Student: Which surface of the target does this nanobody cover? The target is an RNA-binding S4 domain-containing protein from 16SrII, possibly just one domain of it.

Target: MIKKFIVEINFNGVRLDDFVTSKIGLTKNQVHKLIANDQVLVNNVLVKKSNILKSRDLITINLSTLIEKSNFLFPINLNLDIIYEDDWAPKRPKYRVN

Starting nanobody: EVQLVESGGGTVQPGGSLRLSCEVSGTTLGINSMGWDRQAPGKQRELVATIFWNGEIFYADSVKGRFAISRDKDKNTVYLEMNNLKPEDTAVYYCDVQLIDAVNGNRKISWGQGTQVTVSS

Here is the predicted structure of the unmutated complex.
């Protein structure tokens, strides 16, 4: 199960782990495990649990690992070979999943 | 140097339609998202609609099914088609853009000057 959230203005400046805890009804320790397992993306990029969110960030949470480990969304910002086809934010090769 | 050019506001009767547009220019940063917020007199600014670089779209519940956001990636332009307008939609609508520096991940939100939308009989 994949859940997606937009960071609303009242959450600007909030840590990633605090935001996710407020949204999905898990304990903070469970949220830390999600983040450590690469199950949480900010703008399609993996970040630290302490990452400070900005209004309009896109948060993607993959809860499928609680059931099975498959179909992750992985960041692609490592060793990027991205070519921008337009001026919108970096188009990276999406993820290596699994 | 980031410039947001908005157009399309105005006055309509209840049930009417308007189309807003907003073009961003003057930046070398990537566009992470574009969209609109609105602020009615005496109310807090609220998100109306946002479209992300990957095509993900979010709407406020109050406009879902009546408003449609779209983009023209070649022109860095986003459109908001507002249908079945109601008096409670009366507000100043601000175009917004979130820019991201691909090298360091730093993000910046810029806002337009706003355009008035008035729905009254």
């Amino acid at each position: 199960m994949i859940k997606k959230f937009i960071v609303e203005i009242n959450f600007n400046g909030v840590r990633l782990d605090d935001f996710v805890t407020s949204k999905i009804g898990l304990t903070k320790n469970q949220v830390h495990k999600l983040i450590a397992n690469d199950q949480v993306l900010v703008n399609n990029v993996l970040v630290k649990k302490s990452n400070i969110l900005k209004s309009r960030d896109l948060i993607t949470i993959n809860l499928s690992t609680l059931i099975e480990k498959s179909n992750f969304l992985f960041p692609i910002n490592l060793n990027l070979d991205i070519i921008y086809e337009d001026d919108w934010a970096p188009k990276r090769p999406k993820y290596r999943v699994n | 140097e980031v410039q947001l050019v908005e157009s399309g506001g105005g006055t309509v009767q209840p049930g009417g339609s308007l189309r807003l547009s907003c073009e961003v220019s003057g930046t070398t940063l990537g566009i992470n998202s574009m969209g609109w917020d609105r602020q009615a007199p005496g109310k807090q600014r609220e998100l109306v609609a946002t479209i992300f670089w990957n095509g993900e779209i979010f709407y406020a519940d109050s406009v879902k099914g009546r408003f449609a956001i779209s983009r023209d990636k070649d022109k860095n332009t986003v459109y908001l088609e507002m249908n079945n307008l109601k008096p409670e939609d009366t507000a100043v609508y601000y175009c917004d853009v979130q820019l991201i520096d691909a090298v360091n991940g730093n993000r910046k939100i810029s806002w337009g000057q706003g355009t008035q939308v008035t729905v009254s009989s």

Tutor: It covers the target's strand residues Lys4 to Ile6 and Arg56 to Leu58, plus loops around Asn43 and Trp88. Numbering runs sequentially along each chain, without an antibody scheme. All structures and binding changes here come from a model's predictions for each variant, not from measurement.

Student: The first mutant has aspartate in place of Asn54 and threonine in place of Glu56, both in the binder's CDR2. Asn54 grazes the target's Leu58, while Glu56 packs there and pairs with its Lys4.

Tutor: Predicted affinity increases, making this the best design so far. Asp54 takes over the salt bridge to Lys4, and Thr56 hydrogen-bonds to it. Giving the lysine two polar partners may explain the gain.

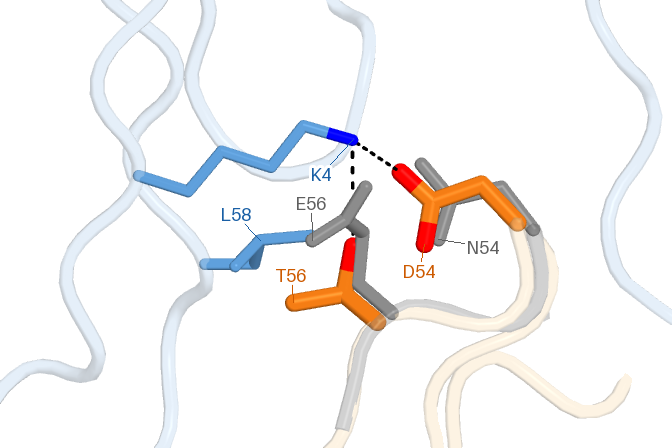
Asp54 and Thr56 near Lys4 and Leu58, with old side chains gray, new ones orange and target residues blue. Only one of the repeated predictions is pictured each time, with dashes for its possible hydrogen bonds; the description keeps to bonds found in a majority of the models.

Student: Building on that, what about asparagine in place of Gly30 and arginine in place of Ser33? Both CDR1 residues brush the target's Trp88.

Tutor: That ranks far worse, with no reliable binding pose. Larger side chains might crowd this loop, but either swap could be responsible.

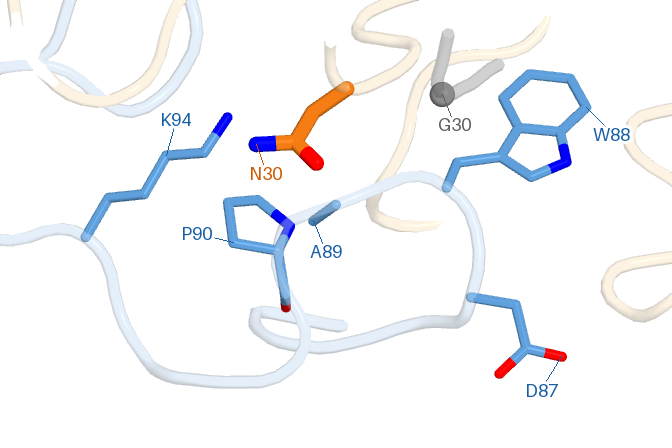
Asparagine in place of Gly30, near the target's Asp87, Trp88 and Ala89.

Student: And serine in place of Thr56, with leucine in place of Arg107? Thr56 touches the target's Lys4, and Arg107, in CDR3, pairs with its Asp57.

Tutor: The calculation disfavors it. Ser56 keeps the hydrogen bond, but the binder shifts and Leu107 lies against the target's Gln39, Leu41 and Asn62. Losing the salt bridge to Asp57 plausibly loosens the original arrangement.

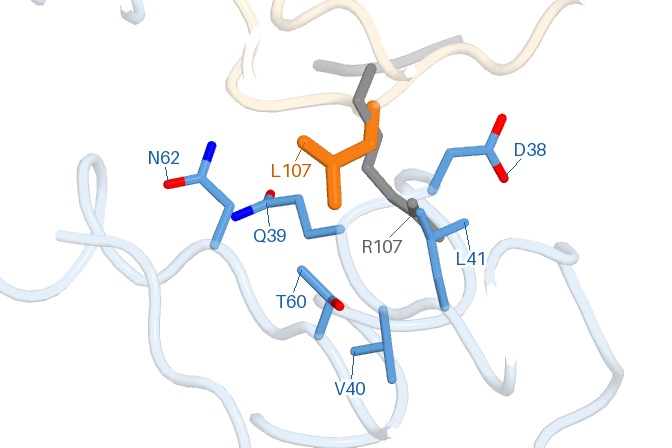
Leucine in place of Arg107, overlaid near the target's Gln39, Leu41 and Asn62.

Student: Next come tyrosine in place of Trp53, glutamate in place of Thr56 and arginine in place of Val103. Trp53 rests on the target's Asn44, Trp88 and Ala89, Thr56 bonds to its Lys4, and Val103 has no steady partner.

Tutor: Predicted affinity decreases sharply. Tyr53 still packs on Asn44 and Trp88, Glu56 pairs with Lys4, and Arg103 finds no lasting contact. The binder's Gln98 and Arg107 lose hydrogen bonds to the target's backbone, but the contacts hardly explain so large a drop.

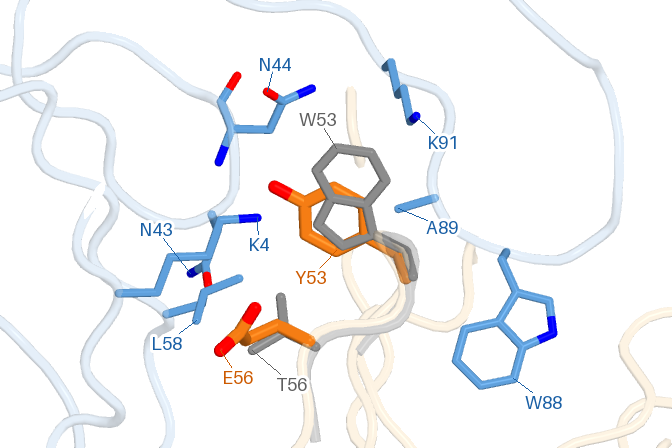
Tyr53 and Glu56 near the target's Lys4, Asn44 and Trp88.

Student: What about aspartate in place of Ser33 and valine in place of Ile109? The old residues just reach the target's Trp88 and Arg56, respectively.

Tutor: This mutant is strongly disfavored, and the model cannot place it confidently. Burying a charge beside Trp88 could be costly, though neither swap is isolated.

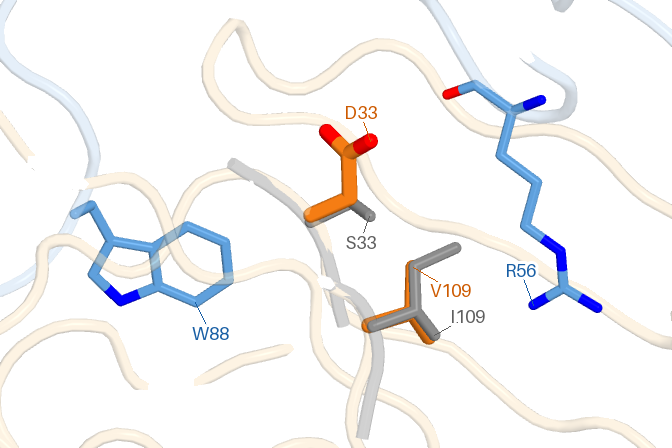
Asp33 and Val109, overlaid near the target's Trp88 and Arg56.

Student: Suppose aspartate in place of Ser33 comes instead with histidine in place of Phe58, which packs on the target's Phe5, Ile6 and Leu58.

Tutor: It also ranks far worse, with no dependable pose. The shared Asp33 becomes a suspect, although histidine may also be too polar for that hydrophobic patch.

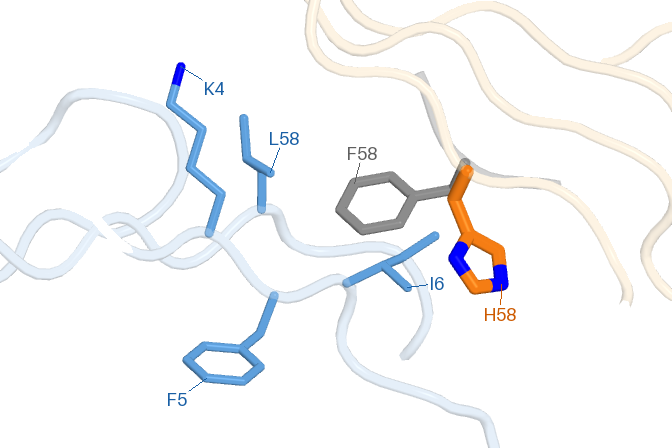
Histidine in place of Phe58, overlaid near the target's Phe5, Ile6 and Leu58.

Student: How about threonine in place of Asn32, which hydrogen-bonds to the target's Asn43, and glutamate in place of Phe58 on that same patch?

Tutor: Predicted affinity decreases steeply, and no convincing complex forms. Threonine may not reach Asn43, and glutamate would put a charge against nonpolar side chains.

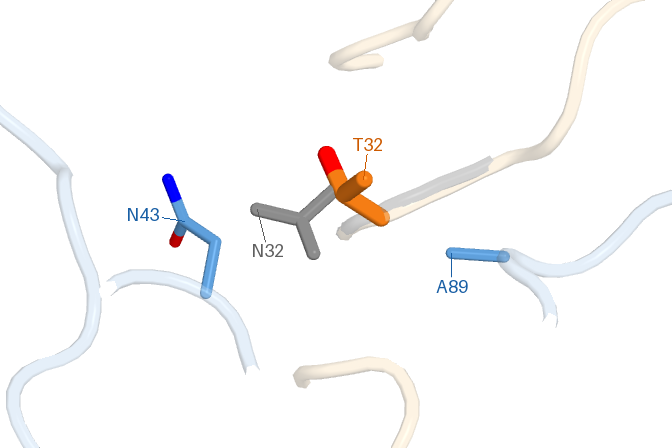
Threonine in place of Asn32, overlaid near the target's Asn43 and Ala89.

Student: Take tyrosine in place of Asp54 and tyrosine in place of Ile100. Asp54 pairs with the target's Lys4, and Ile100 leans on its Asn43.

Tutor: The mutant ranks worse and docks differently, with Tyr54 on the target's Leu41 and Leu46 and Tyr100 on its Gln39 and Asn62. The rings find other surfaces, which apparently do not make up for the original contacts.

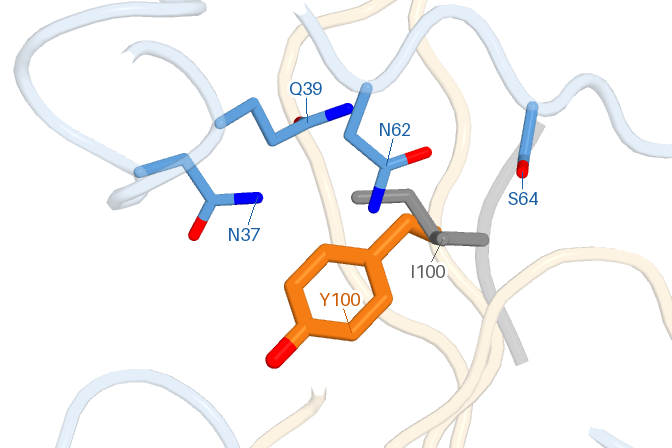
Tyrosine in place of Ile100, overlaid near the target's Gln39 and Asn62.

Student: What of proline in place of Gly30, with valine in place of Ile109? Gly30 skims the target's Asp87 to Ala89, and Ile109 its Arg56.

Tutor: The calculation favors this pair, and it becomes the best design so far. Pro30 packs on the target's Arg92 and Val109 on Arg56. Proline may stiffen CDR1 in a useful shape. Valine is evidently tolerated, which casts more suspicion on Asp33 earlier.

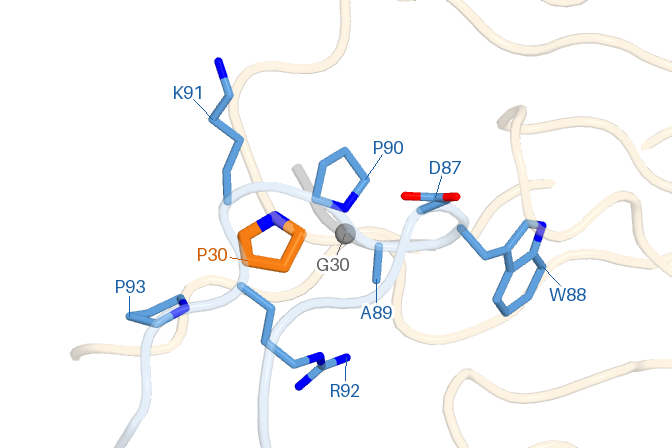
Proline in place of Gly30, near the target's Trp88, Ala89 and Arg92.

Student: From there, consider arginine in place of Gln98 and arginine in place of Val103. Gln98 hydrogen-bonds to the backbone of the target's Arg56, while Val103 has no regular contact.

Tutor: Predicted affinity decreases. Arg98 loses that bond and brings a positive charge close to Arg56, so repulsion is a likely cause. Arg103 only brushes the target's Tyr95 and Val97.

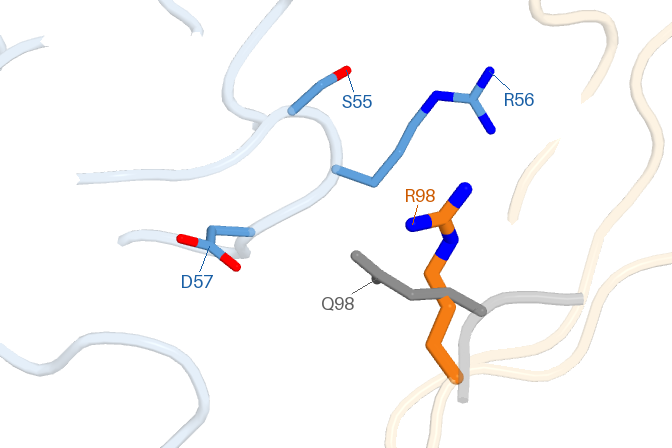
Arginine in place of Gln98, near the target's Ser55, Arg56 and Asp57.

Student: And aspartate in place of Asn32, with lysine in place of Ile51? Asn32 bonds to the target's Asn43, and Ile51 lightly touches its Trp88.

Tutor: That ranks far worse, and its placement is uncertain. Aspartate lacks asparagine's side-chain hydrogen-bond donor, and lysine may disturb the nanobody's own packing. Either could matter.

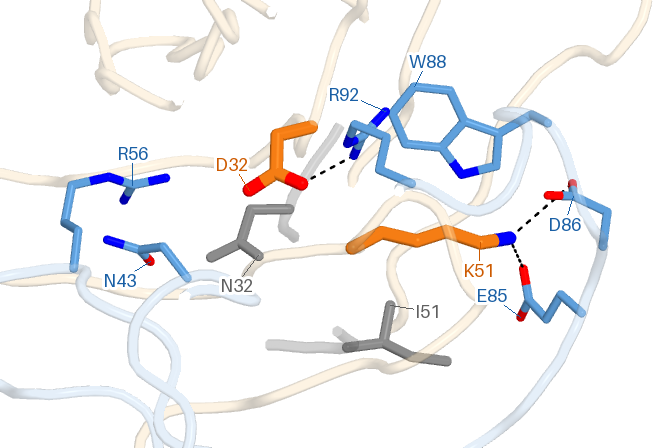
Asp32 and Lys51 near the target's Asn43 and Trp88.

Student: Another mutant has isoleucine in place of Thr56 and phenylalanine in place of Ala102. Thr56 bonds to the target's Lys4, and Ala102 sits against its Tyr95.

Tutor: It is heavily disfavored. Phe102 packs on the target's Val45, Pro90 and Pro93, but Ile56 cannot hydrogen-bond to Lys4, and the binder's Arg71 loses a salt bridge to the target's Asp86. The added packing seems not to repay these losses.

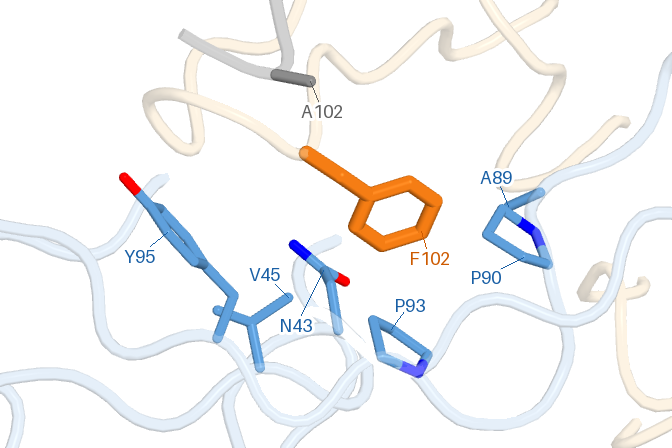
Phenylalanine in place of Ala102, near the target's Val45, Pro90 and Pro93.

Student: What about serine in place of Trp53, asparagine in place of Asp101 and serine in place of Lys108? Only Trp53 has steady contacts, with the target's Asn44 and Trp88.

Tutor: Predicted affinity increases, so this is now the best design so far. The pose shifts, Ser53 just reaches Asn44, and the other two still have no steady partner. The binder even loses some packing on Trp88, so the contacts leave the gain unexplained.

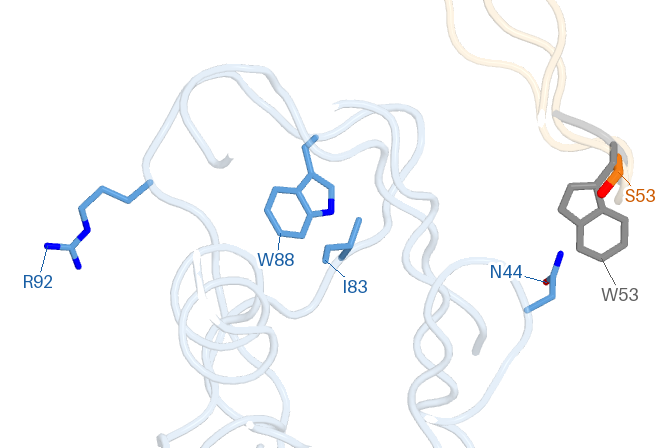
Serine in place of Trp53, near the target's Asn44 and Trp88.

Student: On that design, consider leucine in place of Ala102 and threonine in place of Asn104. Neither CDR3 residue now touches the target consistently.

Tutor: It ranks about the same and is not carried forward. Leu102 packs on the target's Tyr95, and Thr104 grazes its Arg96 and Val97. These peripheral contacts appear to add little.

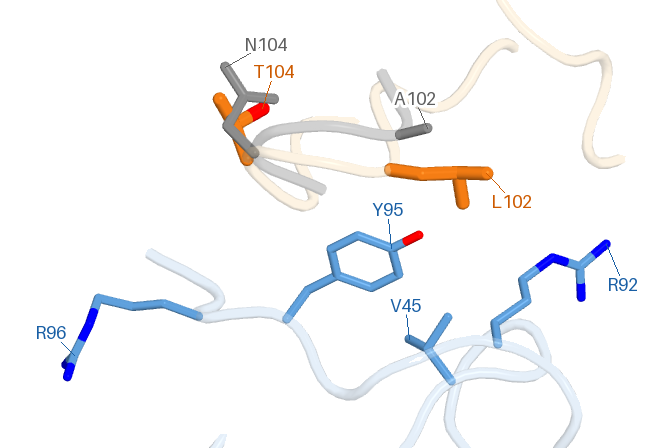
Leu102 and Thr104, overlaid near the target's Tyr95 and Arg96.

Student: And glycine in place of Asn32, with isoleucine in place of Val109? Asn32 still bonds to the target's Asn43, and Val109 is just within reach of its Arg56.

Tutor: Predicted affinity decreases greatly. Gly32 holds no steady contact, while Ile109 grazes Arg56 as valine does. Earlier designs accommodate isoleucine, so losing Asn32 is the likelier cause.

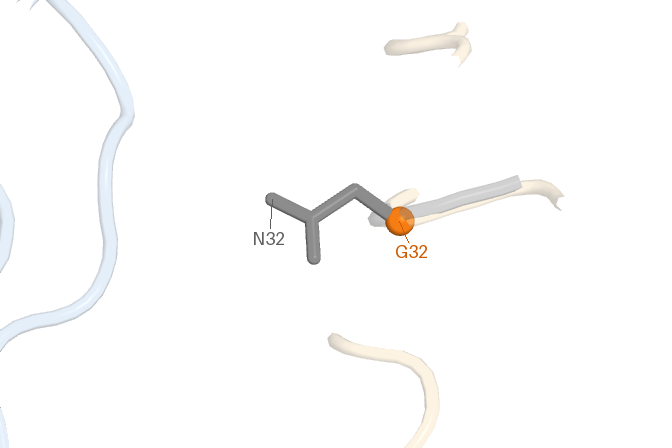
Glycine in place of Asn32, in an overlay with no target residue close enough to draw.

Student: How does leucine in place of Ala102 fare with arginine in place of Val103? Both old residues lack a steady partner.

Tutor: This mutant ranks better and becomes the best design so far. The pose shifts, Leu102 packs on the target's Tyr84 and Pro90, and Arg103 forms a salt bridge with its Asp81. The binder's Ile31 also regains packing on the target's Trp88. Neither swap brings a gain in its earlier combinations, so the benefit may depend on the pairing and this pose.

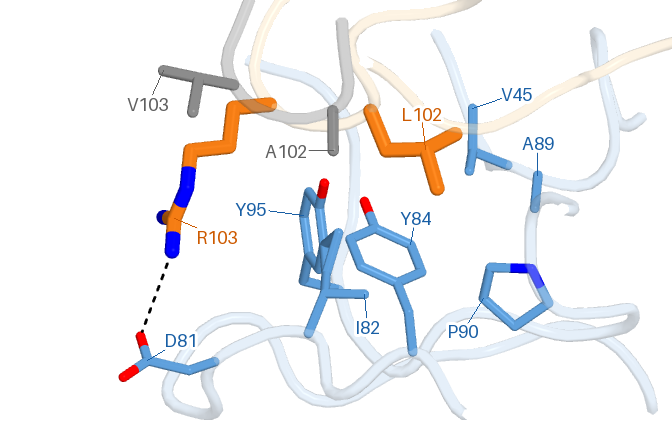
Leu102 and Arg103, overlaid near the target's Asp81, Tyr84 and Pro90.

Student: Then there is histidine in place of Leu29, with aspartate in place of Phe52. Leu29 brushes the target's Asp87, and Phe52 covers its Ile6, Asp57 and Leu58.

Tutor: The calculation strongly disfavors it and finds no trustworthy pose. Asp52 would trade hydrophobic packing for a negative charge near Asp57, though His29 may contribute too.

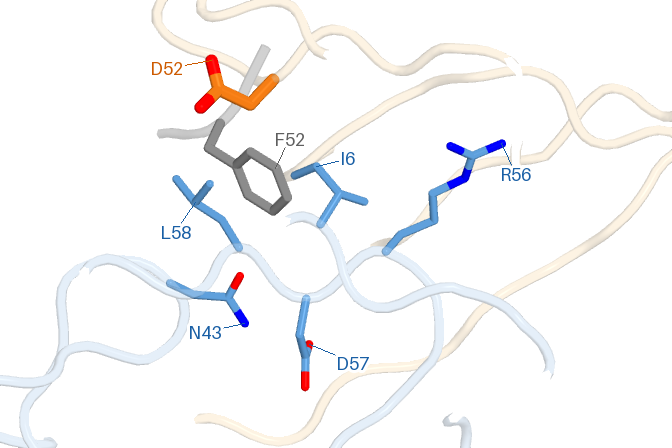
Aspartate in place of Phe52, near the target's Ile6, Asp57 and Leu58.

Student: What about aspartate in place of Thr56 and glycine in place of Phe58? Both touch the target's Lys4 and Leu58, and Phe58 also its Phe5 and Ile6.

Tutor: It ranks far worse, without a settled pose. Glycine would leave the hydrophobic patch uncovered, the probable cost, although Asp56 is not tested separately.

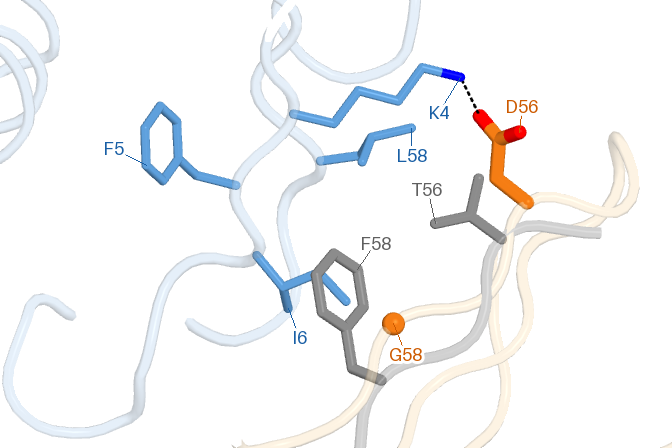
Asp56 and Gly58 near the target's Lys4, Phe5, Ile6 and Leu58.

Student: Which design comes out best overall?

Tutor: The one that adds Leu102 and Arg103 to Pro30, Ser53, Asp54, Thr56, Asn101, Ser108 and Val109. It ranks far better than the start, and its predicted interface is confident.

Final nanobody: EVQLVESGGGTVQPGGSLRLSCEVSGTTLPINSMGWDRQAPGKQRELVATIFSDGTIFYADSVKGRFAISRDKDKNTVYLEMNNLKPEDTAVYYCDVQLINLRNGNRSVSWGQGTQVTVSS

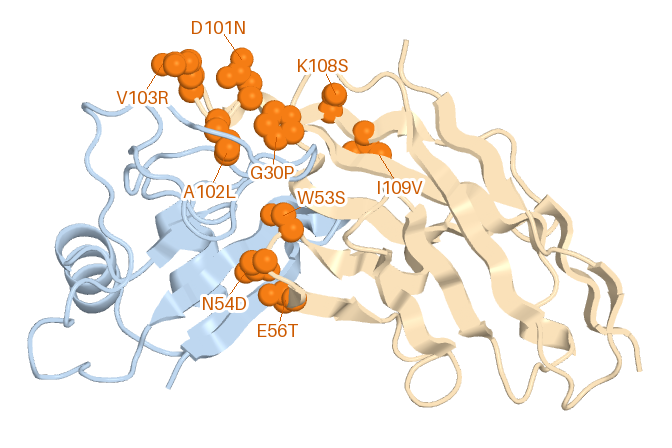
The whole final complex, with the target pale blue, the binder pale orange and side chains differing from the start as orange spheres.

Student: So what does this target want from a binder?

Tutor: The predictions favor aromatic residues at binder positions 52 and 58 over the target's Ile6 and Leu58, with Asp54 and Thr56 as polar partners for its Lys4. The target's Arg56 takes the binder's acidic Asp37 and Asp96 and neutral Gln98, its Asp57 pairs with Arg107, and its Asn43 with Asn32. The target's Trp88 is held by the binder's hydrophobic Ile31, Met34 and Val78, with Pro30 nearby and room for a small residue at 53. At the edge, Leu102 and Arg103 together suit the target's Tyr84, Pro90 and Asp81.

The calculation disfavors mutants that replace either phenylalanine with something polar or tiny, alter Asn32, put a charge at 33, bring arginine to 98, or remove the partners of the target's Lys4 and Asp57. Since every mutant combines swaps, these single-position lessons remain inferences.